The target was a PIN domain nuclease from an Acidobacteriota bacterium.

Target sequence: MSDKCLVDPSILVYAHDRSAEPKHERAQRLGEIWDEGNGILRILSTRVLEELCVSLRRRAPQPLPLEELRRLLQDYLSWELVLNGPEAAIQALDLETGNRISFWDAPILQAAETAGARRLYSEDLSAGQKFGSLRVVNPPSE

Starting minibinder sequence: SRKMTVPELIEFIYEFVDENMRGEGPEEADEAGIDLLFRILEISEESGFTAPEVKEALRAFLSAIDEVLEQ

The two are predicted to dock like this:
């Protein structure tokens, strides 16, 4: 059985945004749990990286320091990388479904299916929500 | 519009770093680094890179910015 998990872009943004407490601390704690080597394989999609870059470019007043960018990429390159499939364009067409305009909808779900992931870590979705065999997990809170 | 091979993207990465990040102040280098990462991901998608090819480009990016940070 796969212990693979996907990460919602918002968690990565919060992990690198010290002003986003308490979500920043929760995202950092999640990274510490993964680093303890609990057999959890982390999956990163290229869509998640793109959304991270967009979010980091929009941060004011300071962009992410280059040294921190280097460190986070070095960590992420140890993860399994999954490309968004051609179905990413189909998900752009879902813009018509009000609450379905999410950068993580179909591309993240497709990446999860391609990689065989069972968990999606997200701050923004409800814990326990399911998309097929994929289940939403929130970062740890107190 | 910009399709590249992996070696061409790696050359672009080193040229971009040399032209836009070396000798710049830290804030300019920070901004350029994020911009370059975004450009790498865009070009990789437009060029149809495989996952190993994207990782290869990102490793070249890390190597190039290491040289900036070592100065």

All structures and effects on binding described here were predicted computationally rather than measured.

## Round 1: D30S, F38I and E42R

Three mutations were made in the binder's second helix. Asp30 (D30S) lay against the target's Pro63–Pro65 loop and hydrogen-bonded to the Leu66 backbone, Phe38 (F38I) covered the target's Cys53 and Val54, and Glu42 (E42R) had no stable partner.

The variant was a better predicted binder and became the baseline. Ser30 added a hydrogen bond to the target's Leu64 backbone, Ile38 kept the contacts of phenylalanine, and Arg42 formed a salt bridge with the target's Glu50. A small hydroxyl group suits exposed backbone and a positive charge suits a glutamate, but their separate contributions were not resolved.

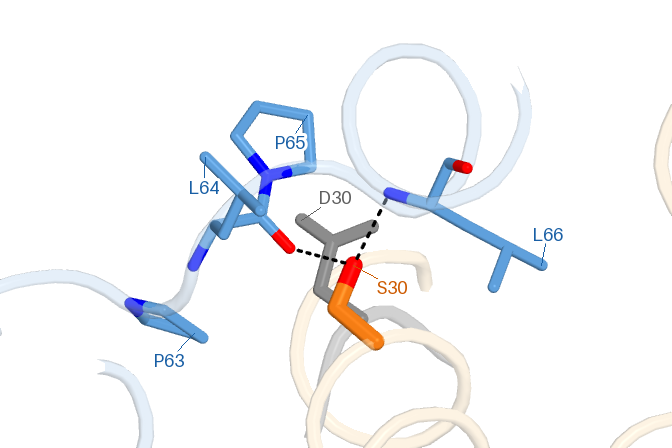
D30S beside target residues Pro63 to Leu66, with the old side chain in gray, the new one in orange and the target in blue. The close-ups each come from a single predicted structure, whose polar contacts are dashed; the text goes by what most predictions agree on, which may be fewer bonds.

## Round 2: V54H, F61M and L62F

In the binder's third helix, Val54 (V54H) rested on the target's Leu81, Phe61 (F61M) on Leu69 and Leu73, and Leu62 (L62F) on Arg70, Leu73, Gln74 and Leu77.

This combination underperformed in silico and was discarded. His54 additionally reached the target's Thr46 and Leu83, and Met61 kept the same partners, but Phe62 lost Leu77. The binder's Leu58 also lost the target's Leu73. The new shapes may have fitted this leucine-rich surface less closely.

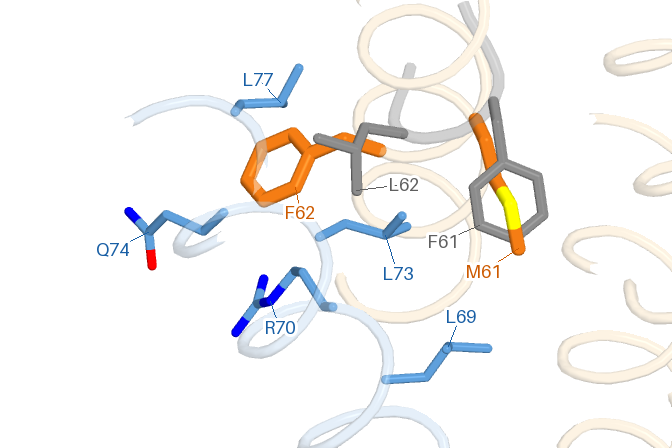
L62F and F61M with target residues Leu69, Arg70, Leu73, Gln74 and Leu77.

## Round 3: I13V and I34L

I13V shortened a first-helix residue with no lasting target contact. I34L altered a second-helix residue that sat against the target's Cys53, Leu56, Arg57 and Leu69.

Predicted binding was essentially unchanged, and the baseline was retained. Val13 remained off the interface and Leu34 met the same target residues, suggesting that this largely nonpolar site accepted either isomer.

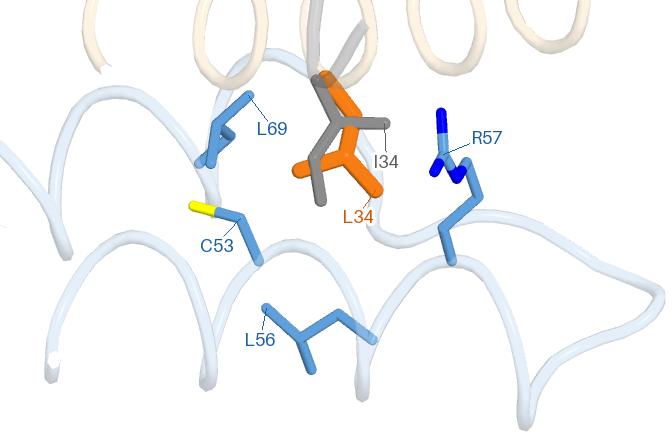
I34L among target residues Cys53, Leu56, Arg57 and Leu69.

## Round 4: I34L, L37P and I38V

I34L was combined with L37P and I38V, further along the second helix. Leu37 had touched the target's Cys53 and Leu73, and Ile38 its Cys53 and Val54.

The variant performed on a par with the baseline in silico and was not adopted. Leu34 lost Cys53, Pro37 only grazed its partners, and Val38 kept its own. Proline usually disturbs a helix, but new backbone hydrogen bonds, from the binder's Pro26 and Glu28 to the target's Glu67 and Leu66 respectively, may have compensated.

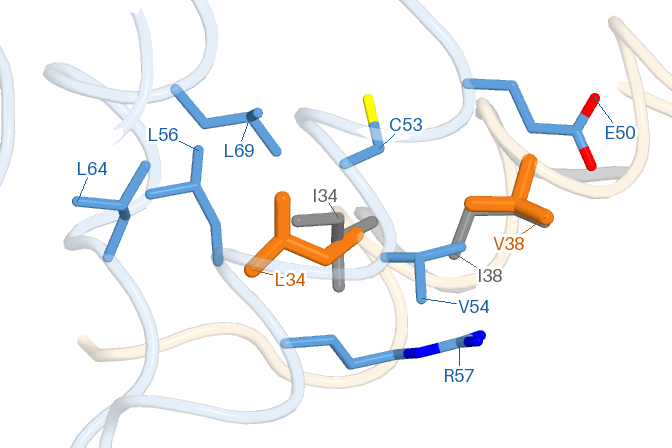
I34L and I38V with target residues including Cys53, Val54, Leu56, Arg57 and Leu69.

## Round 5: E27M and V54T

E27M replaced a glutamate near the start of the second helix that touched the target's Pro63. V54T added polarity to the third-helix position facing the target's Leu81.

Together they were predicted to improve binding, and both were carried into a new baseline. Met27 spanned the target's Pro63 and Pro65, while Thr54, similar in shape to valine, stayed on Leu81. The target's Leu66 gained a backbone hydrogen bond with the binder's Pro26 and contact with Ala29 and Ser30, although it lost its hydrogen bond to Ser30. Methionine plausibly suited the nonpolar proline rings better than glutamate, but neither mutation was tested alone.

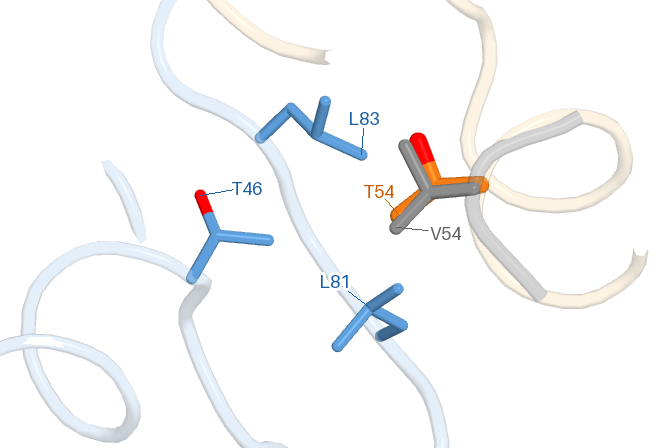
V54T near target residues Thr46, Leu81 and Leu83.

## Round 6: Y14R, M27E and R59Y

Y14R changed a first-helix residue off the interface, M27E replaced the methionine on the target's Pro63 and Pro65, and R59Y changed a third-helix arginine that only brushed the target's Leu77.

The result was a poorer predicted binder and was set aside. Arg14 found no partner and Tyr59 settled against Leu77. Glu27 kept only Pro63, and the contacts with the target's Leu66 gained in round 5 disappeared. This was consistent with a preference for methionine at position 27, though the other mutations could have contributed.

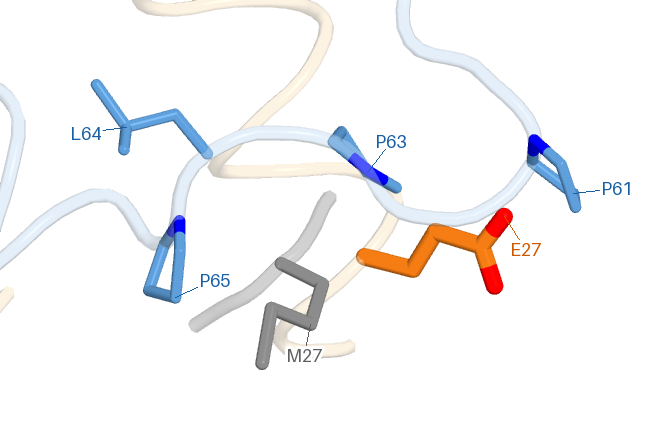
M27E beside target residues Pro61, Pro63, Leu64 and Pro65.

## Round 7: G25S and P26D

G25S altered a binder loop residue without a persistent target contact. P26D replaced the adjoining proline, which opened the second helix and shared a backbone hydrogen bond with the target's Leu66.

No appreciable change in binding was predicted, so neither was kept. Ser25 stayed clear of the target, while Asp26 touched Pro65 and hydrogen-bonded to the Leu66 backbone. The binder's Met27 and Ser30 lost the target's Pro65, so the mutations appeared to trade one set of loop contacts for a comparable one.

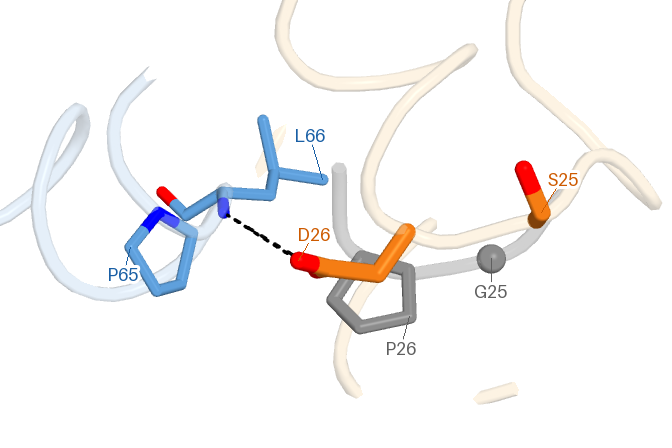
P26D and G25S near target residues Pro65 and Leu66.

## Round 8: K3P and I34L

K3P lay near the binder's amino terminus, off the interface. It accompanied I34L, whose isoleucine in this baseline contacted the target's Cys53, Arg57 and Leu69.

The pair left predicted binding about where it was and went no further. Pro3 made no stable contact, and Leu34 added the target's Leu56 to its partners. That extra contact apparently counted for little at a site isoleucine already filled adequately.

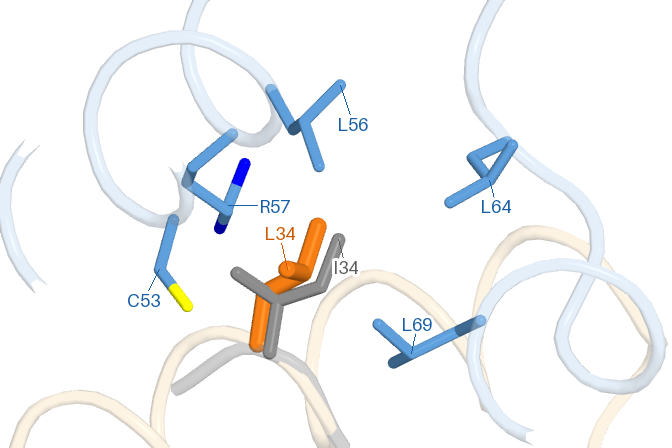
I34L with target residues Cys53, Leu56, Arg57, Leu64 and Leu69.

## Round 9: P26D and I34L

P26D, at the backbone link to the target's Leu66, was next paired with I34L, at the site bordered by the target's Cys53, Arg57 and Leu69.

In silico, the variant roughly matched the baseline, which remained in place. Asp26 again engaged the target's Pro65 and the Leu66 backbone, and Leu34 again reached Leu56. Both substitutions seemed to be equivalent alternatives, with no benefit from combining them.

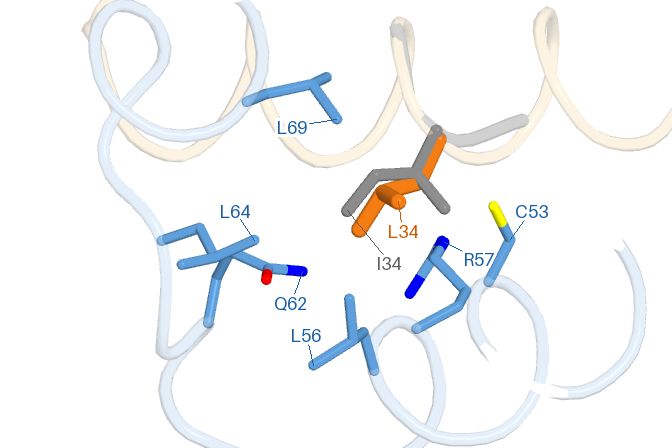
I34L with target residues including Cys53, Leu56, Arg57 and Leu69.

## Round 10: L41S and E45Y

Late in the second helix, Leu41 (L41S) lay across the target's Thr46, Leu49 and Glu50. Glu45 (E45Y) formed a salt bridge with the target's Arg47 but also sat near the like-charged Glu50.

These mutations were predicted to impair binding and were dropped. Ser41 lost Leu49 and scarcely reached Thr46 and Glu50, while Tyr45 turned to the target's Asn84 and Gly85. The loss of nonpolar bulk and of the salt bridge probably outweighed any relief of charge repulsion.

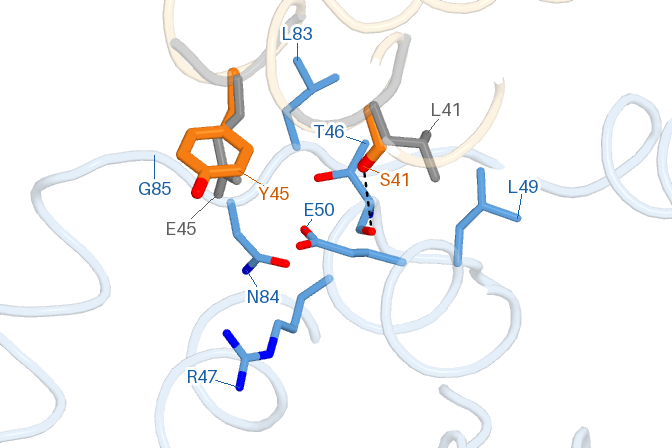
E45Y and L41S with target residues including Thr46, Arg47, Leu49, Glu50, Asn84 and Gly85.

## Round 11: D35Y and R42V

D35Y and R42V each replaced a charged residue in the second helix. Asp35 had formed a salt bridge with the target's Arg57, and Arg42 with its Glu50.

The variant was a comparable predicted binder and did not displace the baseline. Tyr35 and Val42 made only marginal contact with those partners, and both bridges were gone. They may have contributed little, as is common for ion pairs competing with water, which cautioned against crediting Arg42 for round 1.

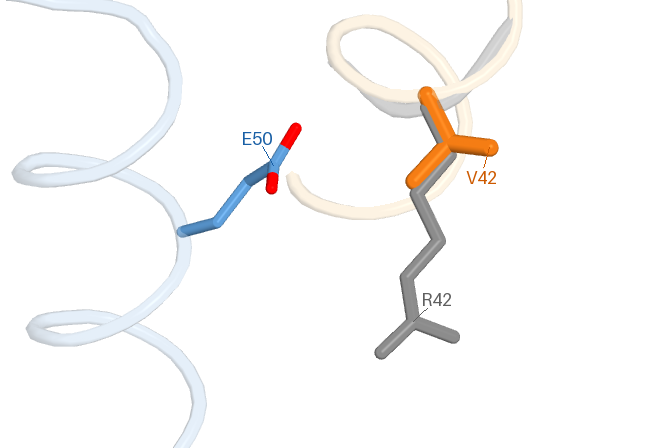
R42V opposite the target's Glu50.

## Round 12: M21I, I38Y and L62I

One mutation fell in each binder helix. Met21 (M21I) contacted the target's Leu66, Ile38 (I38Y) its Cys53 and Val54, and Leu62 (L62I) its Arg70, Leu73 and Gln74.

The baseline outperformed this variant in silico and was retained. Tyr38 extended to the target's Glu50 and Ile62 kept the same partners, but Ile21 hardly reached Leu66, which also lost the binder's Pro26 and Ala29. A looser hold on Leu66 was one possible cause, although round 7 had tolerated some rearrangement there.

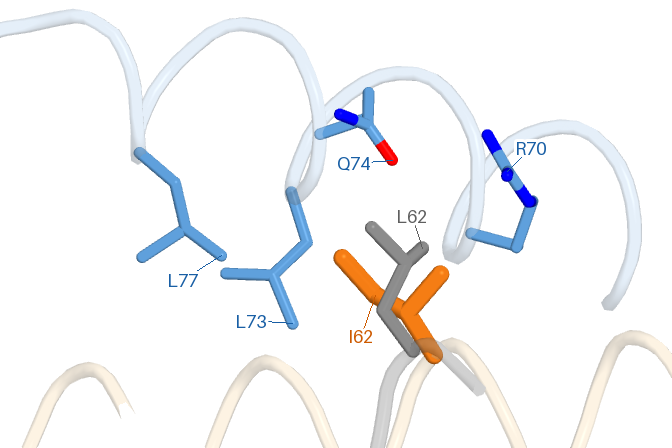
L62I with target residues Arg70, Leu73, Gln74 and Leu77.

## Round 13: E31D, A51D and L58D

Aspartate was placed at three binder positions. Glu31 (E31D), in the second helix, had touched the target's Arg57. In the third, Ala51 (A51D) had touched the target's Leu81, and Leu58 (L58D) its Leu73 and Leu77.

The variant was a far poorer predicted binder and was rejected. No reliable complex was obtained, so new contacts could not be assigned. Carboxylates at positions 51 and 58 would have faced leucines, shedding water without gaining a polar partner, a likelier cause than the conservative E31D.

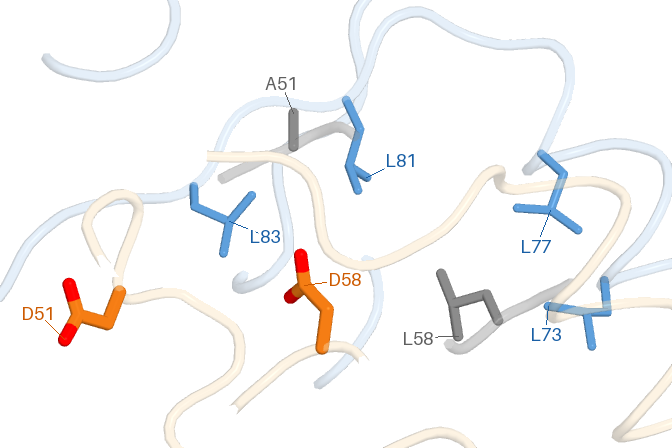
L58D and A51D laid onto the baseline's pose, with target residues Leu73, Leu77, Leu81 and Leu83.

## Round 14: T50L and L62Y

T50L changed a binder loop residue that lightly touched the target's Leu83. L62Y put a phenol ring where leucine had met the target's Arg70, Leu73 and Gln74.

Binding was predicted to be severely impaired, and neither mutation was kept. The binder could not be placed with confidence. Phenylalanine and isoleucine at position 62 had also appeared in poorer variants, suggesting a site sensitive to shape. Alternatively, the loss of Thr50 may have unsettled the start of the third helix.

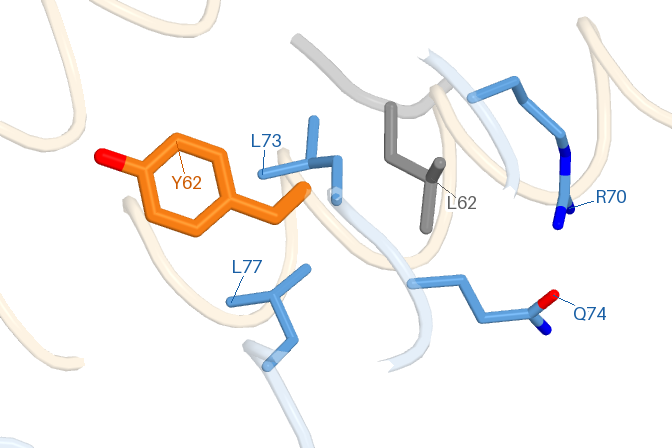
L62Y superimposed on the baseline's pose, with target residues Arg70, Leu73, Gln74 and Leu77.

## Round 15: L41D, R42E and D66Q

L41D replaced the leucine on the target's Thr46, Leu49 and Glu50, and R42E reversed the charge paired with Glu50. In the third helix, D66Q replaced an aspartate bridged to the target's Arg70.

This set underperformed by a wide margin in silico and was discarded. Asp41 still touched Leu49 and Glu50, but Glu42 disengaged and Gln66 only skimmed Arg70. The binder shifted, and its Ile34 lost the target's Cys53 and Arg57. Since the starting design had accommodated Glu42, a further negative charge at position 41, directly against Glu50, was a plausible cause.

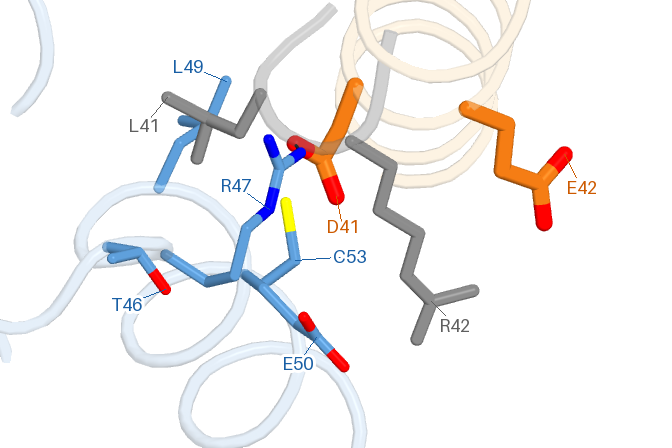
L41D and R42E with target residues Thr46, Arg47, Leu49, Glu50 and Cys53.

## Round 16: K55E and I65V

In the third helix, Lys55 (K55E) hydrogen-bonded to the backbone of the target's Leu77 and Trp79 and lay along Leu77 and Leu81. Ile65 (I65V) contacted the target's Leu66 and Arg70.

A large loss of binding was predicted, and the baseline stood. The position of the bound variant was too uncertain to interpret. Lysine can donate hydrogen bonds to backbone carbonyls whereas glutamate cannot, making K55E the more probable cause.

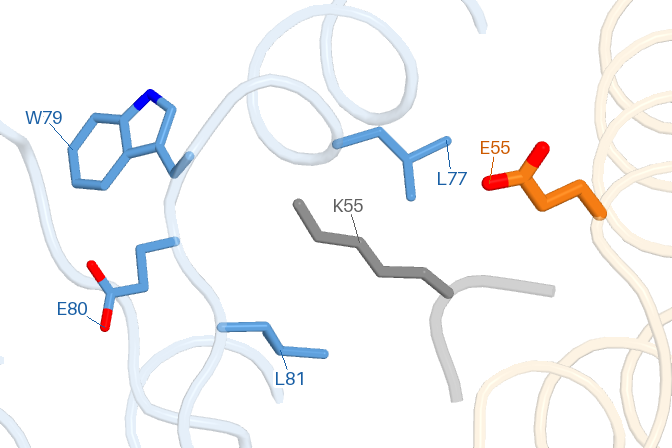
K55E overlaid on the baseline's pose, with target residues Leu77, Trp79, Glu80 and Leu81.

## Round 17: M27K, T54D and L58Y

M27K introduced a charge beside the target's Pro63 and Pro65. T54D did so at the position touching the target's Leu81, and L58Y enlarged the residue on its Leu73 and Leu77.

The outcome was a much poorer predicted binder, which was not pursued. No dependable binding mode emerged. Charges against nonpolar surfaces and crowding by tyrosine could each have contributed. As in round 13, the loss coincided with replacing Leu58 and placing aspartate by the target's Leu81.

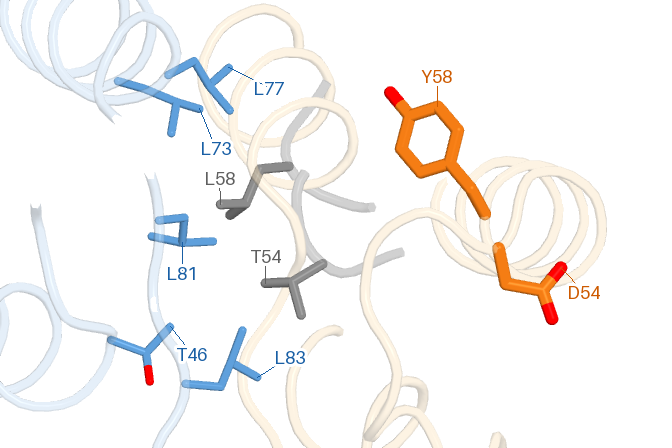
L58Y and T54D laid onto the baseline's pose, with target residues Thr46, Leu73, Leu77, Leu81 and Leu83.

## Round 18: L37F and I65V

L37F enlarged the second-helix residue touching the target's Cys53, and I65V shortened the third-helix residue on its Leu66 and Arg70.

The effect on predicted binding was negligible, and neither was adopted. Phe37 also reached the target's Leu73, while the binder's Leu58 lost it, perhaps an even exchange. Val65 kept its partners, and this tolerance pointed further to K55E as the cause of the loss in round 16.

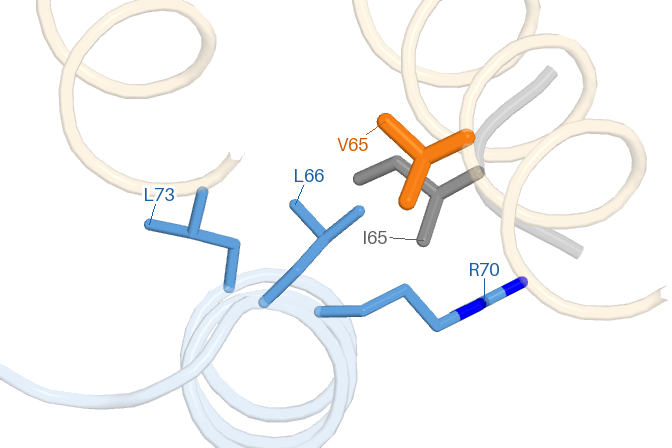
I65V with target residues Leu66, Arg70 and Leu73.

## The final design and the target's preferences

The best design was that of round 5, carrying E27M, D30S, F38I, E42R and V54T. It outperformed the starting design in silico, and its interface was modelled with confidence.

Final sequence: SRKMTVPELIEFIYEFVDENMRGEGPMEASEAGIDLLIRILRISEESGFTAPETKEALRAFLSAIDEVLEQ

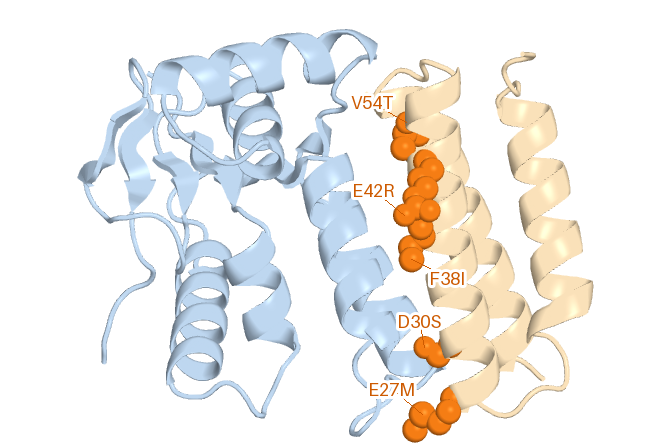
The final complex, with the target in pale blue, the binder in pale orange and the side chains that differ from the start as orange spheres.

Because mutations were always made in groups, preferences at single positions remain inferences. The predictions favored a mainly nonpolar interface carried by the binder's second and third helices. Leucine was preferred at binder positions 41, 58 and 62, facing the target's Leu49, its Leu73 and Leu77, and its Arg70 to Gln74 stretch, respectively. The target's Leu81 was best met by small, uncharged residues at positions 51 and 54, alongside Lys55 as a donor to the backbone of the target's Leu77 and Trp79. Around the target's Pro63 to Leu66, the favored arrangement combined the binder's Met21, Met27 and Ser30 with a backbone hydrogen bond at position 26.

Binder positions 34, 37, 38 and 65 accepted alternative nonpolar side chains, and the salt bridges from positions 35 and 42 appeared dispensable. The predictions argued against acidic residues at positions 41, 51, 54, 55 and 58, against shrinking Leu41 to a small polar residue, and against aromatic rings in place of Leu58 or Leu62.